Refining a nanobody against a putative Se/S carrier protein-like domain

The target is a putative Se/S carrier protein-like domain-containing protein from Clostridiaceae, and the sequence used may be just one domain of it. The binding site consists of a helix, the loops at either end of it and neighboring strands. All structures and outcomes here come from computational prediction, and real binding may differ.

Target sequence: MSQQGFYVVVFDSTHHAISAEKQLKKEKIAFNVIPTPREITASCGLSIKFNAEVLGTVQKVVEQENIAVKGVYIIEKLHDRKRVTQVS

Starting nanobody sequence: QVQLVESGGGLVQAGGSLRLSCAASGFTFPPLYAYWYRQAPGKEREWVAAISYMTGRTRYADSVKGRFTISRDNAKNTVYLQMNSLKPEDTAVYYCNVMTVTRSLRPLHYWGQGTQVTVSA

Predicted complex (target, then binder):
Amino acid sequence: MSQQGFYVVVFDSTHHAISAEKQLKKEKIAFNVIPTPREITASCGLSIKFNAEVLGTVQKVVEQENIAVKGVYIIEKLHDRKRVTQVS
Amino acid sequence: QVQLVESGGGLVQAGGSLRLSCAASGFTFPPLYAYWYRQAPGKEREWVAAISYMTGRTRYADSVKGRFTISRDNAKNTVYLQMNSLKPEDTAVYYCNVMTVTRSLRPLHYWGQGTQVTVSA
């Protein structure tokens, strides 16, 4: 158990982010749509924030719905700074 | 119990190639993703590549894109990392990681012991 942060999935386009939100609402899991963190280079300004316990659901949905994902990141708050790590 | 065993590491000159294998057994729940990570001395572990068991879709870290290829063999329950055009910066212990999901879709991650790759100038 290494993280006290949250996950963010980042998309290639706004279209894919909106599709992901729509499909994840059907799964009745906790998530938020957030602005893509500035530390992540992406053309899409919308991302989905979620916690570790629903990672499996999120990844299964994006694969099932053929949603183009740029990457999955973990975001951790370390004292007074933020660390962003790509995890897939 | 799940076991992941990496092999195929070694010493290679810059520009050379290696193929890593990760033999997997003992899954109670079906795997969803396989990953390769690496950790160089004094650095944090970093993600290298991922492959979906469901779709076969692959993703790569920018530092290895175009040089490394992740693949899997369903019949052998083995995940591979083909590493071409190796650079001294690729020197690290490489770890296989497999994520499964429970019936309630909770993720479980399993790690191998790692295999050393050393790229000499």

Residues are numbered sequentially along each chain, without an antibody numbering scheme. The target's helix presents Leu55, Gly56, Thr57, Gln59, Lys60, Glu63 and Gln64 to the binder's three variable loops, CDR1, CDR2 and CDR3. The binder's framework meets the strand residues Arg83, Gln86, Val87 and Ser88. Each round makes one or two replacements in the running best, which at first is the starting design.

Round 1 puts glutamine in place of Met99, a CDR3 residue that rests against the target's Leu55. Predicted affinity rises, and the variant becomes the running best. Gln99 forms a hydrogen bond with the target's Gln59. Glutamine is similar to methionine in length but ends in an amide, which probably suits this polar neighbor better.

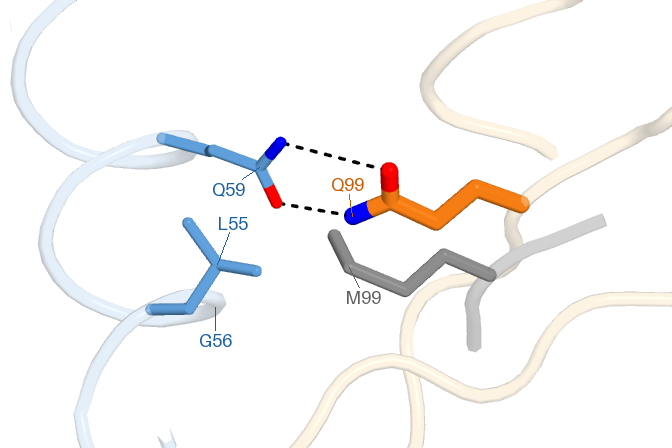
Glutamine in place of Met99 near Leu55, Gly56 and Gln59, with the old side chain gray, the new one orange and target residues blue. Each close-up shows one of several predicted models, with close polar atoms joined by dashes; some don't hold up in repeat predictions, and the text doesn't count them.

Round 2 combines asparagine in place of Arg59, in CDR2, with tyrosine in place of Leu105, in CDR3. The arginine touches the target's Val69 and hydrogen-bonds to its Ser88, while the leucine only grazes Glu53 and the start of the helix. Predicted affinity falls sharply, and the pair is dropped. The variant has no reliable predicted placement on the target. Asparagine may be too short to reach Ser88, or tyrosine too bulky for its spot.

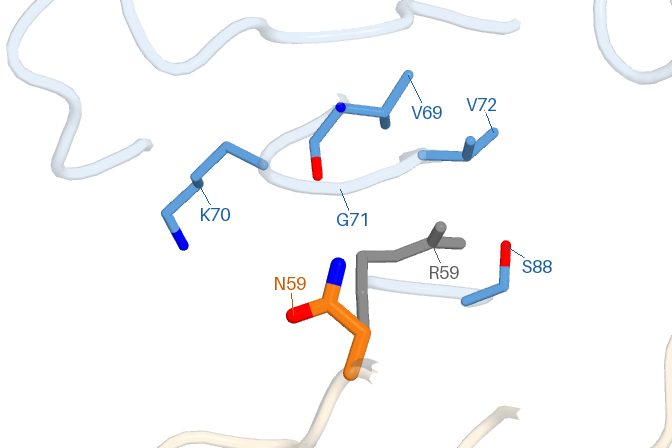
Asparagine in place of Arg59, overlaid on the earlier pose near the target's Val69, Lys70 and Ser88.

Round 3 tries aspartate in place of Tyr33. This CDR1 tyrosine lies against the target's Gln59 and Glu63 and hydrogen-bonds to the latter. The result is a large fall in predicted affinity, so tyrosine stays. No trustworthy complex emerges, but the chemistry suggests a reason: aspartate removes a broad ring and brings a negative charge close to the acidic Glu63.

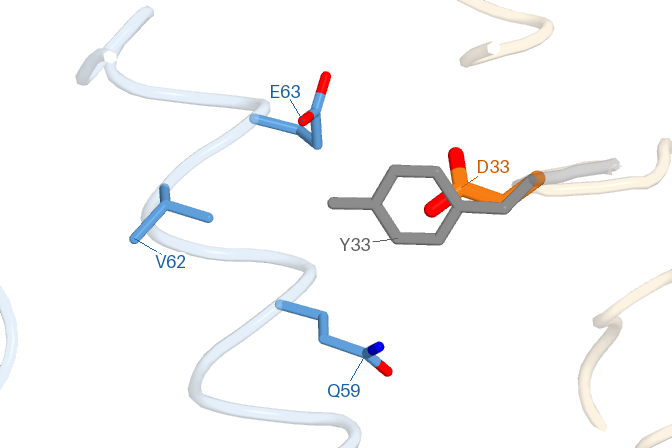
Aspartate in place of Tyr33, overlaid on the earlier pose beside the target's Gln59, Val62 and Glu63.

Round 4 brings isoleucine in place of Met54 and threonine in place of Leu105. The methionine, in CDR2, contacts the target's Glu63 and Gln64, and the leucine still only skims the surface. Predicted affinity rises greatly, and both replacements join the running best. Ile54 stays against Glu63. Thr105 hydrogen-bonds to the backbone of the target's Glu53 and nestles against Val54 and Thr57, while its own backbone bonds with those of Gly56 and Thr57. A small polar residue plausibly lets CDR3 settle closer to the helix, although the gain cannot be divided between the two replacements.

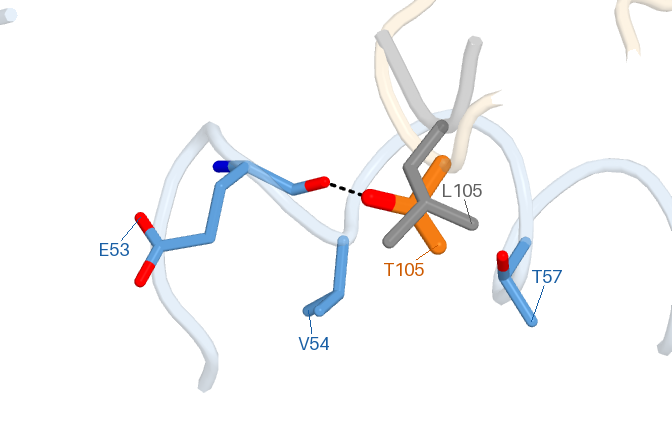
Threonine in place of Leu105, with the target's Glu53, Val54 and Thr57.

Round 5 pairs isoleucine in place of Leu32 with tyrosine in place of Arg59. The CDR1 leucine touches the target's Gln59, Lys60 and Glu63, and the arginine lies along Val69 and Ser88, hydrogen-bonding to the serine. Predicted affinity falls steeply, and neither is kept. The binding position becomes uncertain. A rigid ring may be a poor substitute for flexible, charged arginine, but the altered branching at position 32 could also matter.

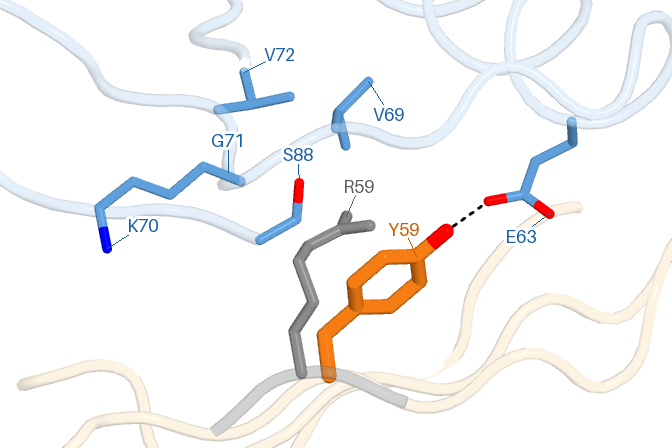
Tyrosine in place of Arg59, with target residues including Val69, Lys70 and Ser88.

Round 6 tests tyrosine in place of Ser104, a CDR3 residue with no lasting contact with the target. Predicted affinity falls, and serine remains. The tyrosine finds no steady partner either, yet the binder's Thr105 loses its hydrogen bonds to Glu53 and Gly56, and its Arg106 no longer rests on Glu53. A residue outside the interface can apparently matter by shaping the loop that carries its neighbors.

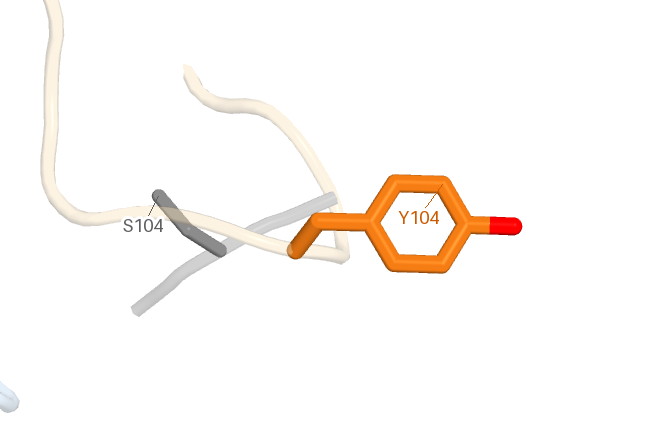
Tyrosine in place of Ser104, with no target residue near enough to draw.

Round 7 introduces glutamate in place of Tyr33 and alanine in place of Pro107. The tyrosine meets the target's Gln59 and Glu63 as before, and the CDR3 proline sits against Leu55 and Gly56. A large fall in predicted affinity leaves the running best unchanged, and the variant cannot be placed with confidence. Given round 3, another acid beside Glu63 is the likelier cause, though this round alone cannot clear the alanine.

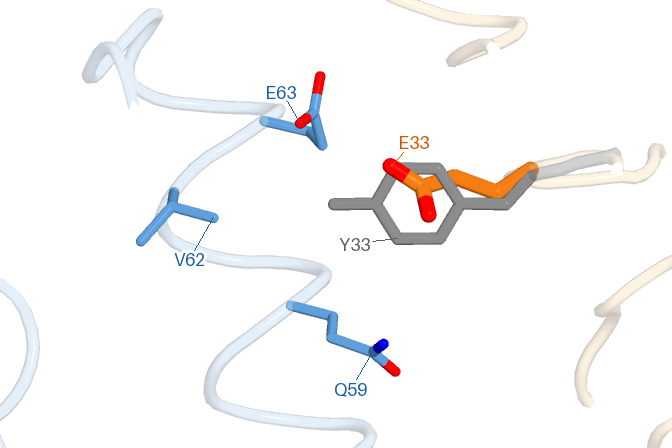
Glutamate in place of Tyr33, overlaid on the earlier pose near the target's Gln59, Val62 and Glu63.

Round 8 uses methionine in place of Leu32 and tyrosine in place of Ser52. The leucine contacts the target's Gln59, Lys60 and Glu63, and the CDR2 serine hydrogen-bonds to Glu63. Predicted affinity holds about level, and the running best stands. Met32 retains Gln59 and Lys60, while Tyr52 leans on Glu63 without a hydrogen bond. The binder's Thr55 also loses its bond to Glu63, but its Arg59 bonds to the backbone of the target's Lys70 and its Asp62 forms a salt bridge with that lysine. Gains and losses seem to cancel.

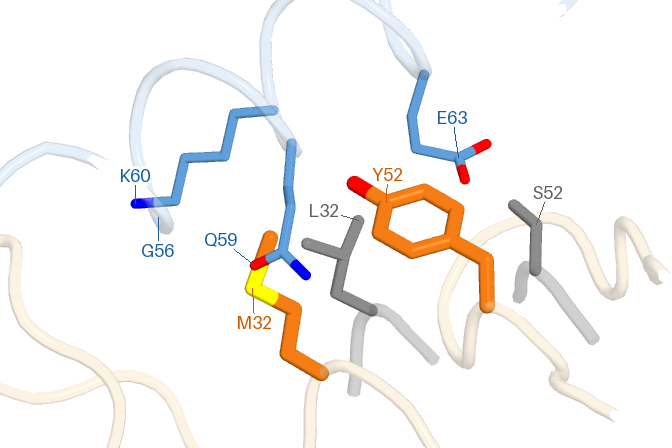
Methionine in place of Leu32 and tyrosine in place of Ser52, with the target's Gly56, Gln59, Lys60 and Glu63.

Round 9 places leucine at Arg57 and glutamine at Arg59, both in CDR2. Arg57 forms a salt bridge with the target's Glu63 and hydrogen-bonds to Asn66 and the backbone of Ile67, while Arg59 reaches Val69 and Ser88. Predicted affinity falls a long way, so both arginines stay. No dependable binding arrangement is found. Leucine can make none of the polar bonds of Arg57, and the pair removes positive charge near an acidic part of the target, which may explain the loss.

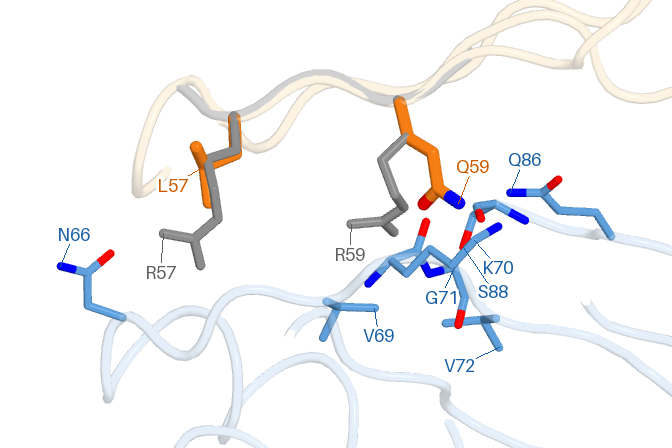
Leucine in place of Arg57 and glutamine in place of Arg59, overlaid on the earlier pose near the target's Asn66, Val69 and Ser88.

Round 10 takes alanine in place of Pro107 on its own, where the proline touches the target's Leu55 and Gly56. Predicted affinity rises, and alanine enters the running best. Ala107 keeps the Leu55 contact, and the framework's Tyr37 regains a hydrogen bond to the backbone of the target's Val87 that was lost in round 4. Both CDR2 arginines give up some contact, so the interface does not clearly explain the gain; removing proline may let CDR3 relax. The result also points to the glutamate as the problem in round 7.

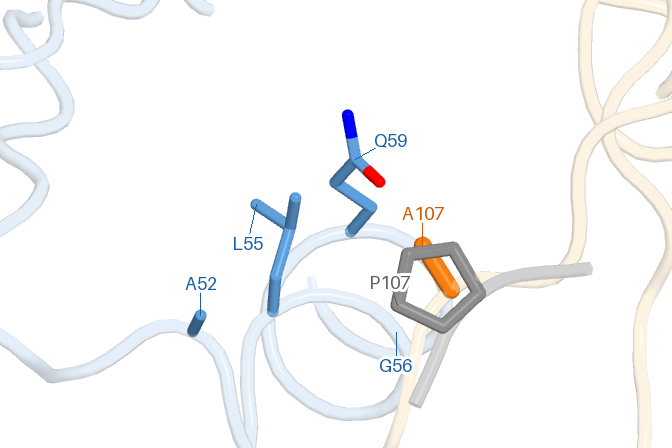
Alanine in place of Pro107, with the target's Ala52, Leu55, Gly56 and Gln59.

Round 11 sets serine in place of Thr55 and phenylalanine in place of Gln99. The CDR2 threonine hydrogen-bonds to the target's Glu63 and touches Asn66, and the glutamine bonds to Gln59. Predicted affinity falls heavily, and the variant is set aside. Ser55 only brushes Glu63, and Phe99 covers Leu55, Gly56 and Gln59 without a hydrogen bond. The binder's Tyr33 and Thr105 also lose their bonds to Glu63 and Glu53, respectively. Extra nonpolar contact does not appear to make up for the lost polar links, though either replacement could be responsible.

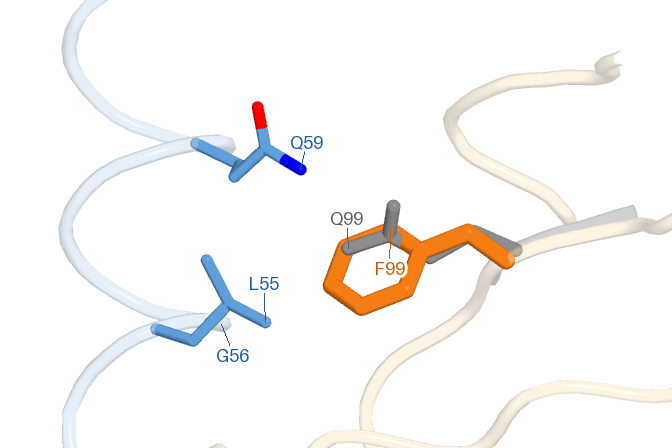
Phenylalanine in place of Gln99, with the target's Leu55, Gly56 and Gln59.

Round 12 tries aspartate in place of Val101, a CDR3 residue lying against the target's Lys60. Predicted affinity falls, and valine is retained. Asp101 does form a salt bridge with Lys60, while the binder's Leu32 loses touch with Glu63 and its Arg57 trades contact with Ala68 for a bond to the Ile67 backbone. Charged groups must shed water to pair up, so the bridge may not repay its cost in this setting.

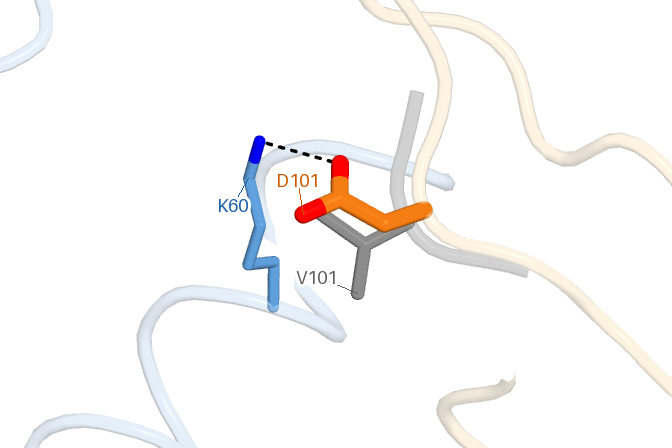
Aspartate in place of Val101, with the target's Lys60.

Round 13 combines arginine in place of Ser104 with aspartate in place of Thr105. The serine has no regular target partner, while the threonine bonds to the backbones of Glu53, Gly56 and Thr57. The fall in predicted affinity is large, and both replacements are discarded. Arg104 makes no stable contact. Asp105 hydrogen-bonds to the target's Thr57 and pairs with Lys60, but it loses the backbone bonds and approaches the like-charged Glu27. Those changes probably outweigh the salt bridge, and a bigger residue at 104 may again disturb the loop.

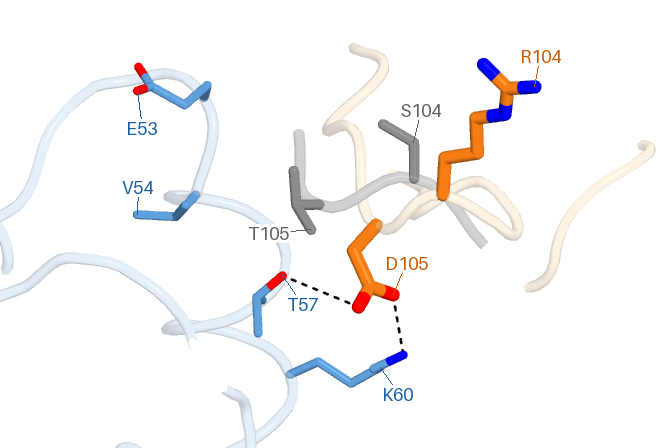
Aspartate in place of Thr105 and arginine in place of Ser104, with the target's Glu53, Val54, Thr57 and Lys60.

Round 14 has aspartate in place of Tyr33 and histidine in place of Arg106. The tyrosine contacts the target's Gln59 and Glu63, and the CDR3 arginine rests on Glu53, their backbones joined by a hydrogen bond. Predicted affinity falls sharply, no convincing complex forms in the prediction, and the pair is rejected. Asp33 had a similar effect alone, so little can be learned about the histidine.

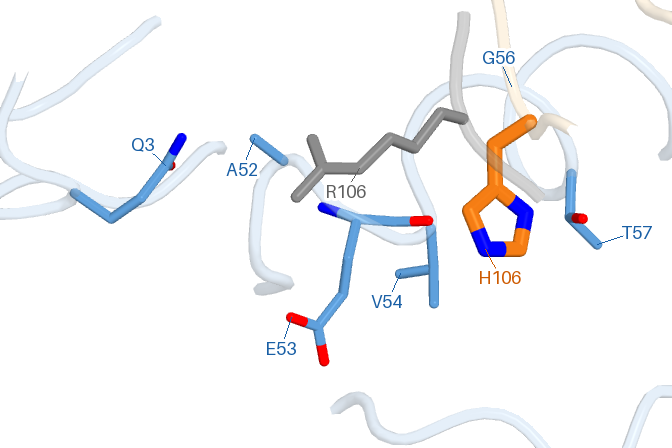
Histidine in place of Arg106, overlaid on the earlier pose near the target's Ala52, Glu53 and Val54.

Round 15 joins phenylalanine in place of Tyr33 with aspartate in place of Val101. The tyrosine lies on the target's Gln59 and Glu63, bonding to Glu63 through its hydroxyl, and the valine touches Lys60. Predicted affinity rises, making this the running best. Phe33 keeps the ring contacts without the hydrogen bond, and Asp101 forms its salt bridge with Lys60. The binder's Thr55 gains contact with Glu63, and its Arg59 bonds to the Val69 backbone. Since Asp101 alone lowered predicted affinity, the gain seems to need phenylalanine, either for itself or in combination. The ring at 33 evidently matters more than the hydroxyl.

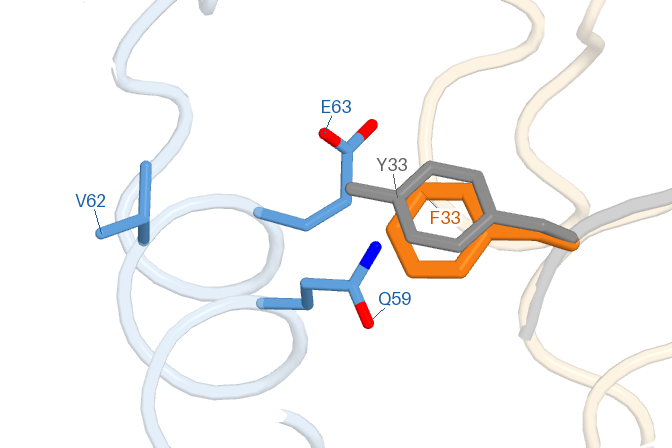
Phenylalanine in place of Tyr33, with the target's Gln59, Val62 and Glu63.

Round 16 tests phenylalanine in place of Thr105, which touches the target's Val54 and Thr57 and bonds to the backbones of Glu53, Gly56 and Thr57. Predicted affinity falls, so threonine stays. Phe105 preserves the contacts with Val54 and Thr57 and the bonds between backbones, but loses the hydrogen bond to Glu53. This suggests that the threonine hydroxyl makes a contribution of its own.

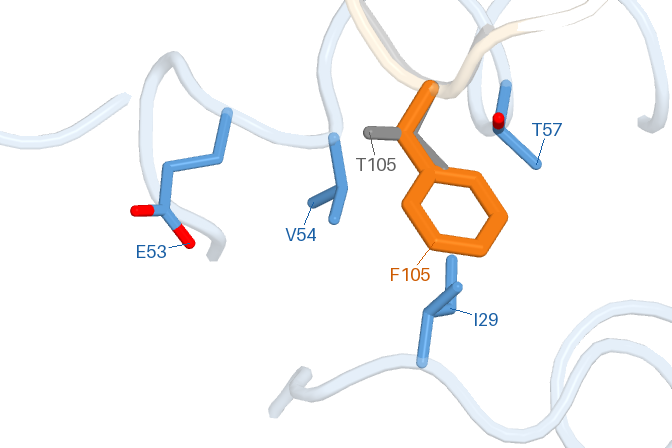
Phenylalanine in place of Thr105, with the target's Ile29, Glu53, Val54 and Thr57.

The best design overall is the one from round 15, carrying Phe33, Ile54, Gln99, Asp101, Thr105 and Ala107. Its interface is modelled with confidence, and its predicted affinity is far above that of the starting design.

Final nanobody sequence: QVQLVESGGGLVQAGGSLRLSCAASGFTFPPLFAYWYRQAPGKEREWVAAISYITGRTRYADSVKGRFTISRDNAKNTVYLQMNSLKPEDTAVYYCNVQTDTRSTRALHYWGQGTQVTVSA

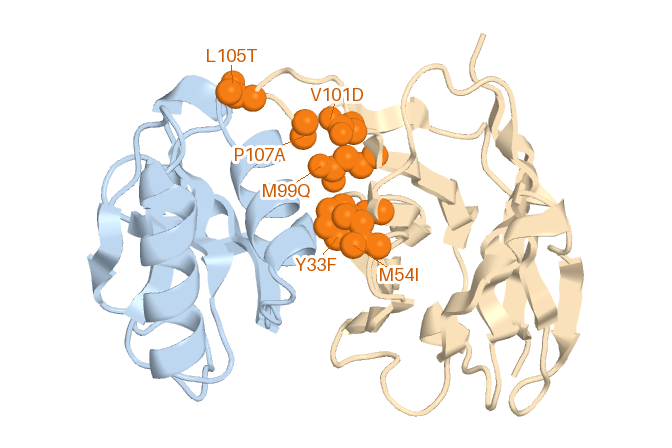
The final complex, with the target pale blue, the binder pale orange and the side chains that differ from the start shown as orange spheres.

Against this target, the predictions favor a binder that surrounds Glu63 with hydrogen-bond donors and positive charge, here Ser52, Thr55 and Arg57, with Ile54 alongside. They favor an uncharged aromatic ring at binder position 33, an amide at 99 to meet the target's Gln59, and a small hydroxyl-bearing residue at 105 to bond with the Glu53 backbone. Alanine is preferred to proline at 107, while aspartate at 101, facing Lys60, appears in an improved design only together with Phe33. Arginine is the safest choice at 59, though it was never replaced alone. The binder's Tyr35, Tyr37, Glu44 and Trp47 hold the target's strand residues in the model, but their importance is untested.

The predictions disfavor acids at binder position 33, large side chains at 104, and replacements that give up the hydrogen bonds at 99 or 105. They also caution against judging a design by one new salt bridge, since what happens to the surrounding contacts can count for more.